# Side-chain swaps in a nanobody designed against LSm3

A phenylalanine on a β-strand, with a valine and a methionine nearby, marked the site studied on the U6 snRNA-associated Sm-like protein LSm3 from Brachycera. All structures here were modeled, so every effect on binding is a prediction rather than a measurement.

Target sequence: MATEEEQLSQVILPVKEPLDLIRLSLDEKVYVKMRNERELRGRLHAFDQHLNMVLGDAEETVTTVEIDEETYEEVYKTTKRTIPMLFVRGDGVILVSPPMRVG

Starting nanobody: QVQLQESGGGLVQAGGSLRLSCAASGNIDDLDFMGWYRQAPGKEREFVAAIFGEDIIFYADSVKGRFTISRDNAKNTVYLQMNSLKPEDTAVYYCASFDFEYWGQGTQVTVSS

The two are predicted to dock like this:
Amino acid sequence: MATEEEQLSQVILPVKEPLDLIRLSLDEKVYVKMRNERELRGRLHAFDQHLNMVLGDAEETVTTVEIDEETYEEVYKTTKRTIPMLFVRGDGVILVSPPMRVG
Amino acid sequence: QVQLQESGGGLVQAGGSLRLSCAASGNIDDLDFMGWYRQAPGKEREFVAAIFGEDIIFYADSVKGRFTISRDNAKNTVYLQMNSLKPEDTAVYYCASFDFEYWGQGTQVTVSS
Repeated sequence: MATEEEQLSQVILPVKEPLDLIRLSLDEKVYVKMRNERELRGRLHAFDQHLNMVLGDAEETVTTVEIDEETYEEVYKTTKRTIPMLFVRGDGVILVSPPMRVG
Repeated sequence: QVQLQESGGGLVQAGGSLRLSCAASGNIDDLDFMGWYRQAPGKEREFVAAIFGEDIIFYADSVKGRFTISRDNAKNTVYLQMNSLKPEDTAVYYCASFDFEYWGQGTQVTVSS
């Protein structure tokens, strides 16, 4: 009996610990929203229970706010850099999201 | 400027052990995050292990249980103890400091069957 129902026993709908969802993203590109207007995109090499993470080929985007001296209005500026291997401290992580598939 | 120098590579039989060292020199303030990558011919480089501070440690699944990363801050040196080596561990091993984007020149590890 070679039916798809035999394979359903291996599909456990995740009673999710948040870390189980992150484990599914190992070796995949992830998005990490950090405190202080930092965003990261990179390949998840490793993580631990405190959400400390190692990202490979990470793109960091930092948004800062400056005041225009003529208009006195807020001006938002972004800075991007690429980092071959990035350590991410878990205490600064707001969320971790896997990449969306574009199909 | 920071220089990273790997050492300890060589030829070893499968099942054997090697200990790699990565000595840091120069203006080495804030080298808290250190790690190892490896690259076999014709393949992309692969994450191996990383250490932040003295006790936050990560391993790739392919080496977990066989490799141990450690550091000696008095010597500004990071170590990779490699046990139970397999032919698929054959690669050039690179030490890296991520805070300053520095890489070593690499040390060859060859594991014969």

Numbering ran sequentially along each chain, not by an antibody scheme. Every swap was in the binder, and each mutant was built on and compared with the running best, initially the starting nanobody.

## Phenylalanine 33 to isoleucine, aspartate 55 to glutamate

Predicted binding was weaker. Phe33 in CDR1 had rested on target Val54, Met85, Leu86 and Phe87, while Asp55 in CDR2 had no steady contact. Losing the ring may have loosened this hydrophobic patch, but the mutant had no reliable pose, and neither swap could be singled out.

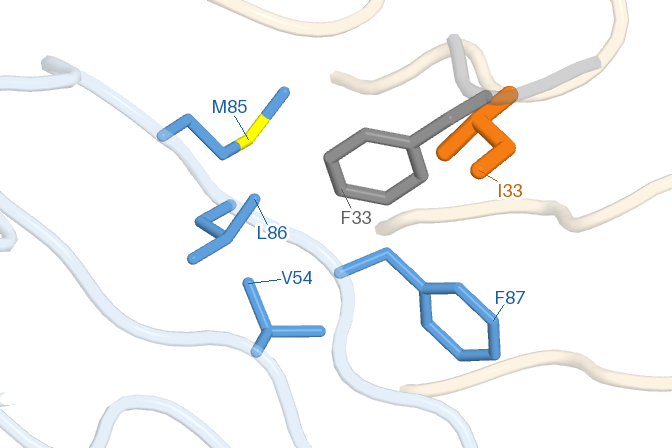
Phenylalanine 33 to isoleucine near target Val54, Met85, Leu86 and Phe87, with the old side chain gray, the new one orange and target residues blue. Dashes in these pictures mark polar contacts in a single prediction; the discussion ignores those that don't recur across predictions.

## Alanine 50 to leucine, phenylalanine 52 to tyrosine, phenylalanine 58 to tyrosine, tyrosine 59 to leucine

This CDR2 mutant came out behind in the prediction and could not be placed confidently. Ala50 and Tyr59 had only grazed the target, and Phe52 had leaned on target Phe87. Phe58 had covered target Ala46 to Asp48, Asn52 to Val54, and Phe87. Added bulk or hydroxyl groups may have disturbed that fit.

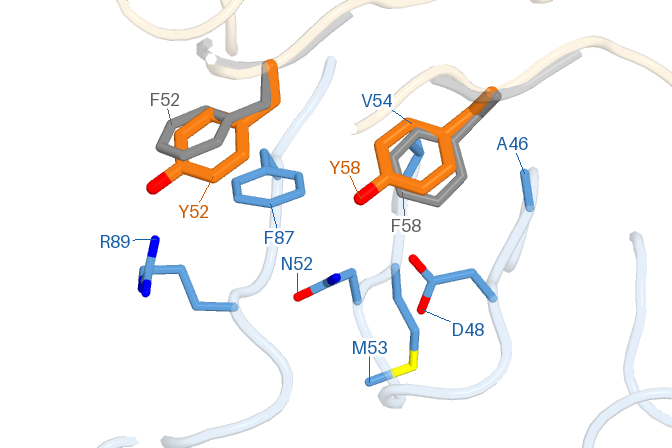
The tyrosine swaps at 52 and 58, laid onto the earlier pose, near target Asp48, Val54 and Phe87.

## Isoleucine 56 to threonine, glutamate 101 to aspartate

Predicted binding was essentially unchanged. In CDR2, Ile56 had lain against target Phe87, whereas the smaller, polar threonine only brushed target Asp48. In CDR3, Glu101 had grazed target Thr82 and Ile83, and aspartate settled against Pro84. The changes were either minor or offsetting.

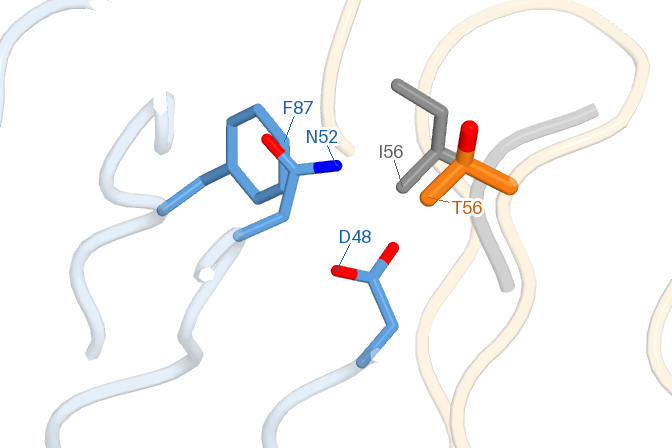
Isoleucine 56 to threonine near target Asp48, Asn52 and Phe87.

## Phenylalanine 52 to tryptophan, phenylalanine 98 to lysine

The mutant ranked about level, although its pose differed. Trp52 reached beyond target Phe87 onto much of the surface that binder Phe58 had covered. In CDR3, Phe98 had lain on target Ile83, Met85 and Leu86; lysine instead met Phe87 and neared the like-charged Arg89. Repulsion may have offset the larger ring's wider reach.

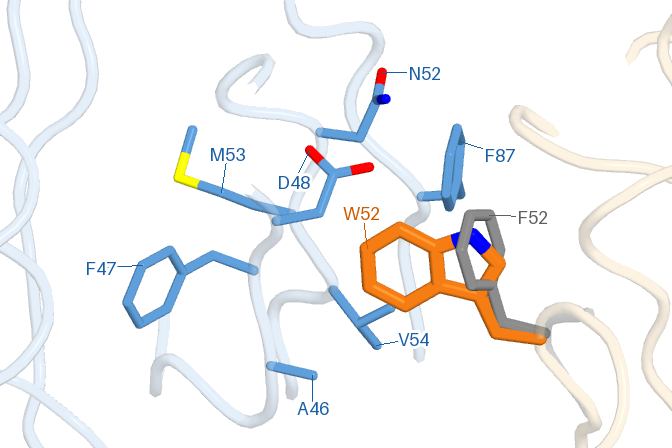
Phenylalanine 52 to tryptophan near target Ala46, Val54 and Phe87, with the old binder laid onto the new pose.

## Phenylalanine 52 to proline, isoleucine 56 to asparagine

Predicted affinity hardly moved. Proline kept the contact with target Phe87, suggesting that a small nonpolar ring sufficed, while Asn56 only skimmed that residue. Binder Phe98 gained contact with target Phe87, but binder Phe33 left target Leu86, and framework Arg45 lost its salt bridge to target Asp57.

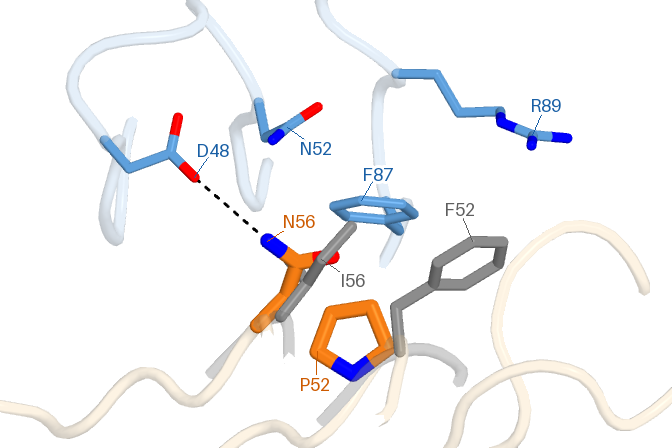
The swaps to Pro52 and Asn56 near target Asp48, Asn52, Phe87 and Arg89.

## Phenylalanine 52 to leucine, isoleucine 56 to tyrosine, phenylalanine 58 to arginine, phenylalanine 98 to leucine

Predicted binding was reduced, and no dependable pose emerged. All four original side chains had made nonpolar contacts, the first three with target Phe87. Replacing the broadly engaged Phe58 with a charged chain was a plausible cause, though it was not isolated.

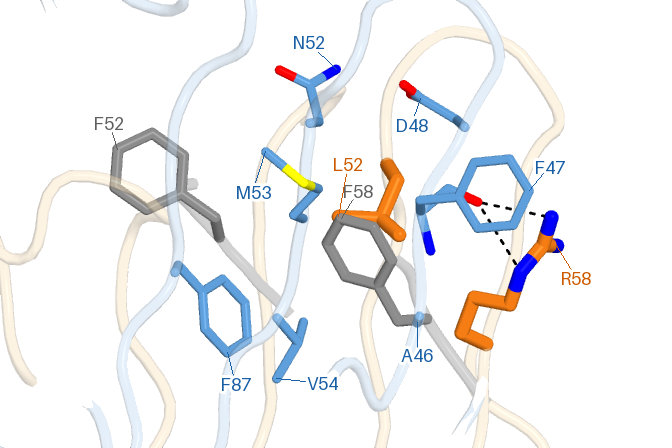
The swaps to Leu52 and Arg58 near target Asp48, Val54 and Phe87.

## Leucine 31 to aspartate, phenylalanine 98 to glycine

This mutant came out ahead in the prediction and became the running best. Position 31 in CDR1 had no steady contact before or after. Gly98 gave up the ring's contacts with target Ile83, Met85 and Leu86, merely grazing Met85. Binder Ala96 now met target Met85, while binder Phe58 left target Asp48. Removing bulk may have let the surfaces seat more closely, but the aspartate could also have contributed.

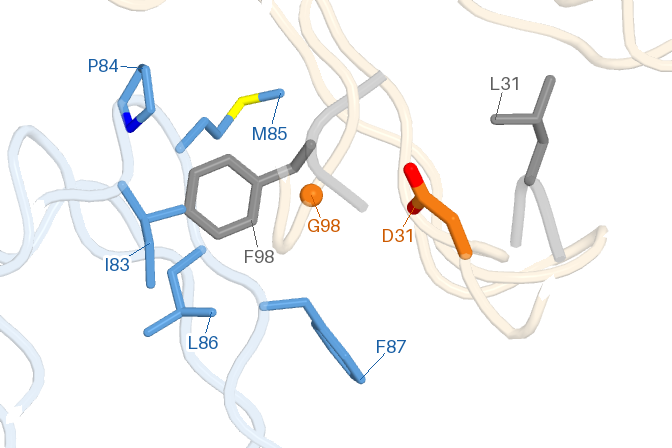
The swaps to Asp31 and Gly98, with target Ile83 to Phe87.

## Phenylalanine 33 to glycine, glycine 35 to asparagine

Predicted binding was much weaker, with no reliable pose. Gly33 left no side chain to cover target Val54, Met85 and Phe87. Asn35 put a polar amide in CDR1 where glycine had just touched target Met85. Either change could have spoiled the hydrophobic center.

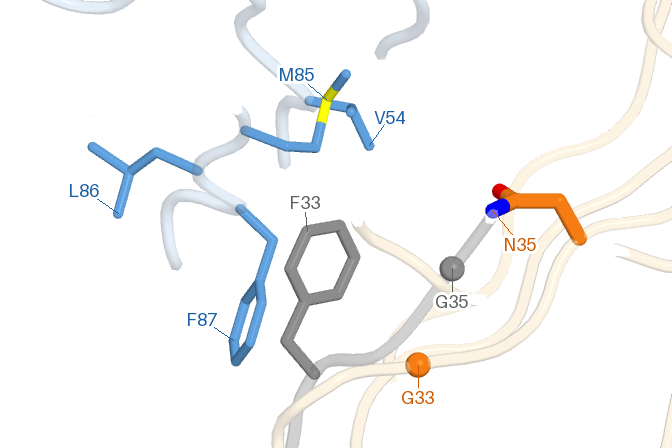
The swaps to Gly33 and Asn35 near target Val54, Met85, Leu86 and Phe87.

## Phenylalanine 33 to isoleucine

Predicted binding was improved, and the swap was carried forward. Ile33 kept target Val54, Met85 and Phe87 but released Leu86. Binder Phe58 regained target Asp48, while framework Phe47 left target Val54 and Met85. A compact, branched side chain apparently suited the patch. The first mutant had carried this swap too, but with Glu55 and without Asp31 or Gly98, so its value probably depended on context.

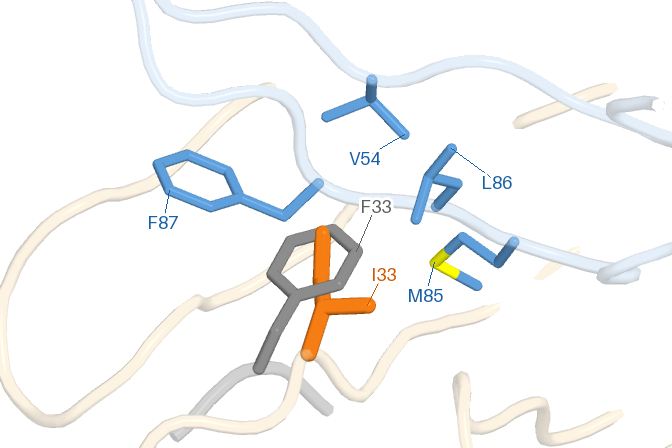
Phenylalanine 33 to isoleucine near target Val54, Met85, Leu86 and Phe87.

## Aspartate 30 to serine

The swap left predicted affinity about the same. Neither side chain at this CDR1 position held a steady contact, and binder Phe47 returned to target Met85 without evident benefit.

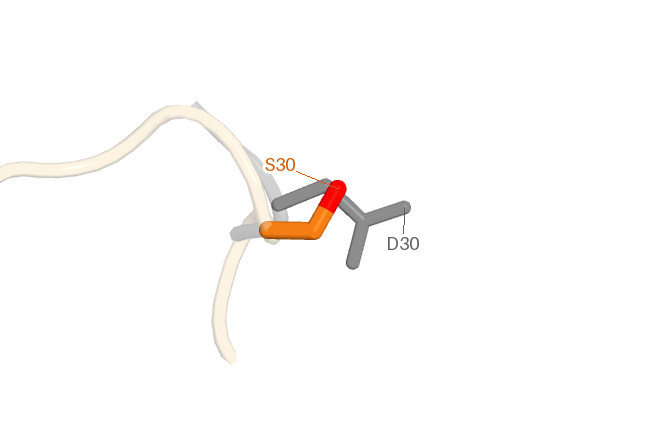
Aspartate 30 to serine, with no target residue close enough to draw.

## Phenylalanine 52 to proline, glycine 53 to aspartate, isoleucine 57 to lysine, glutamate 101 to glycine

Predicted affinity was higher, making this the running best. Pro52 kept the contact with target Phe87, CDR2 positions 53 and 57 still had no steady partner, and position 101 still grazed target Pro84. Binder Ala50 closed onto target Val54. However, framework Tyr37 lost its hydrogen bond to the target Pro84 backbone, and framework Lys64 approached the like-charged target Arg23. These mixed changes did not clearly explain the gain.

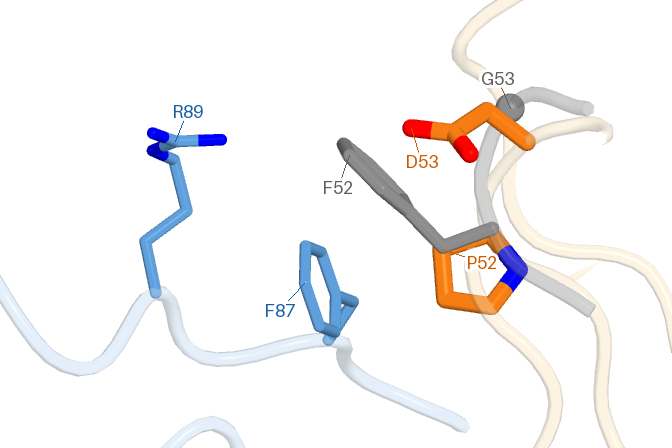
The swaps to Pro52 and Asp53, with target Phe87 and Arg89.

## Isoleucine 56 to asparagine, aspartate 99 to glutamine

The prediction showed no real change. Asn56 again reduced the packing against target Phe87 to a light touch. In CDR3, Gln99 skimmed target Ile83 and Met85 as aspartate had, and also Pro84. Both positions appeared peripheral.

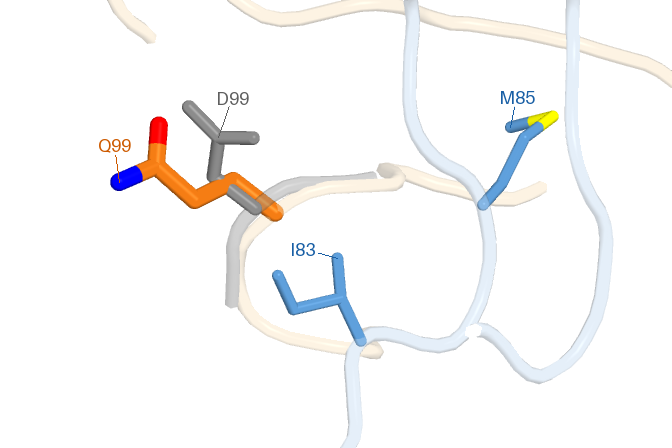
Aspartate 99 to glutamine near target Ile83 and Met85.

## Isoleucine 33 to leucine, proline 52 to leucine, isoleucine 56 to asparagine, glycine 101 to glutamate

The mutant ranked far lower and lacked a confident pose. Asn56 and Glu101 had each been tolerated earlier, which pointed toward the leucines. Ile33 and Pro52 had both rested on target Phe87, and different branching or the loss of proline's rigidity may have upset that fit.

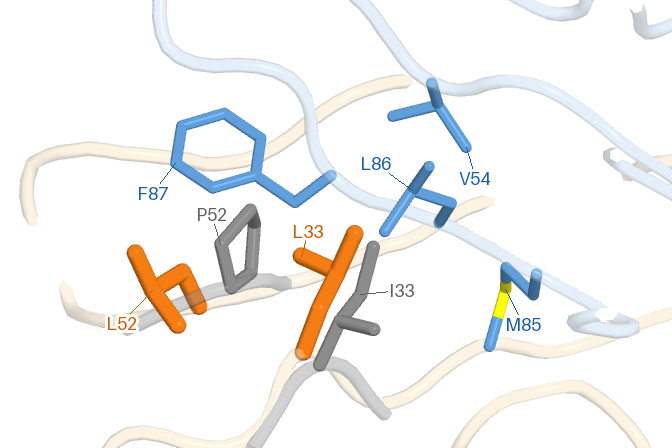
The leucine swaps at 33 and 52, laid onto the earlier pose, near target Val54, Met85, Leu86 and Phe87.

## Aspartate 30 to serine, aspartate 99 to glutamine

Predicted binding stayed level. Position 30 still had no steady partner, and Gln99 brushed target Ile83 and Met85 just as aspartate had. Neither negative charge seemed necessary.

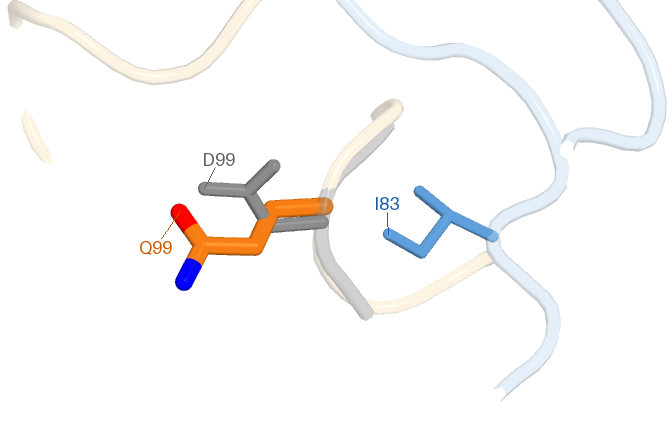
Aspartate 99 to glutamine near target Ile83.

## Aspartate 55 to glutamate, phenylalanine 100 to glutamate

These swaps left predicted binding about where it was. Neither position 55 in CDR2 nor position 100 in CDR3 engaged the target steadily before or after, which probably explained why even trading a ring for a charge mattered little.

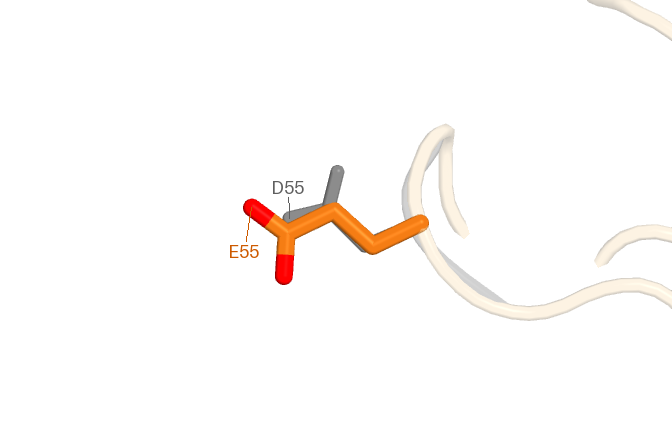
Aspartate 55 to glutamate, with no target residue close enough to draw.

## Isoleucine 33 to valine, alanine 50 to leucine, proline 52 to serine, aspartate 99 to glutamate

This mutant fell far behind in the prediction. The shorter Val33 kept target Phe87 but lost Val54 and Met85. Leu50 spread from target Val54 onto Met85 and Phe87, and Ser52 still met Phe87. Glu99, replacing a lightly touching aspartate, reached target Leu86 and formed a salt bridge with Arg81, but neared the like-charged Glu60. Binder Tyr37 and Arg45 regained their lost polar bonds. The added contacts apparently could not compensate for a rearranged hydrophobic center or the repulsion.

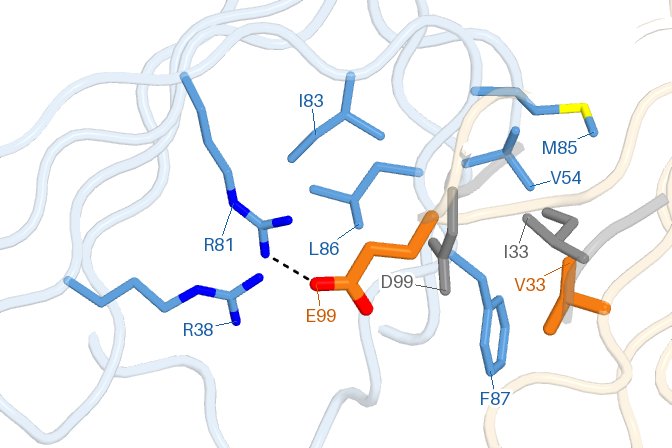
The swaps to Val33 and Glu99 near target Val54, Arg81, Met85, Leu86 and Phe87.

## What the predictions favored

The best design overall carried Asp31, Ile33, Pro52, Asp53, Lys57, Gly98 and Gly101. It ranked far higher than the start, and its modeled interface was moderately confident.

Final nanobody: QVQLQESGGGLVQAGGSLRLSCAASGNIDDDDIMGWYRQAPGKEREFVAAIPDEDIKFYADSVKGRFTISRDNAKNTVYLQMNSLKPEDTAVYYCASGDFGYWGQGTQVTVSS

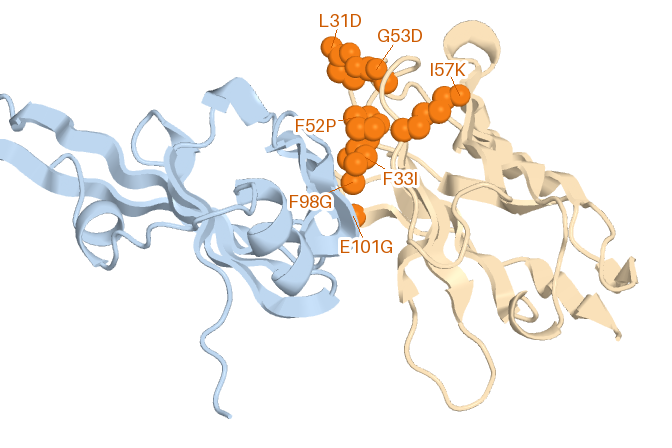
The final complex, with the target pale blue, the binder pale orange and side chains that differ from the start as orange spheres.

The predictions favored close nonpolar cover of target Val54, Met85 and Phe87. Branched Ile33 touched all three, aromatic Phe58 spanned the surface from target Ala46 to Phe87, small Ala50 met Val54, and compact Pro52 met Phe87. In the framework, Tyr37 hydrogen-bonded to target His45 and lay on Met85, while binder Phe47 also rested on His45. Glycine at 98 accompanied a gain, and binder positions 30, 55, 56, 99 and 100 tolerated polar swaps.

The models argued against replacing Phe58, shrinking position 33 below isoleucine, adding a polar side chain at 35, or placing leucine at 33, 50 or 52, although each was tested only alongside other swaps. Extra contacts and salt bridges did not by themselves raise predicted affinity, and the fit around the hydrophobic patch appeared to matter more.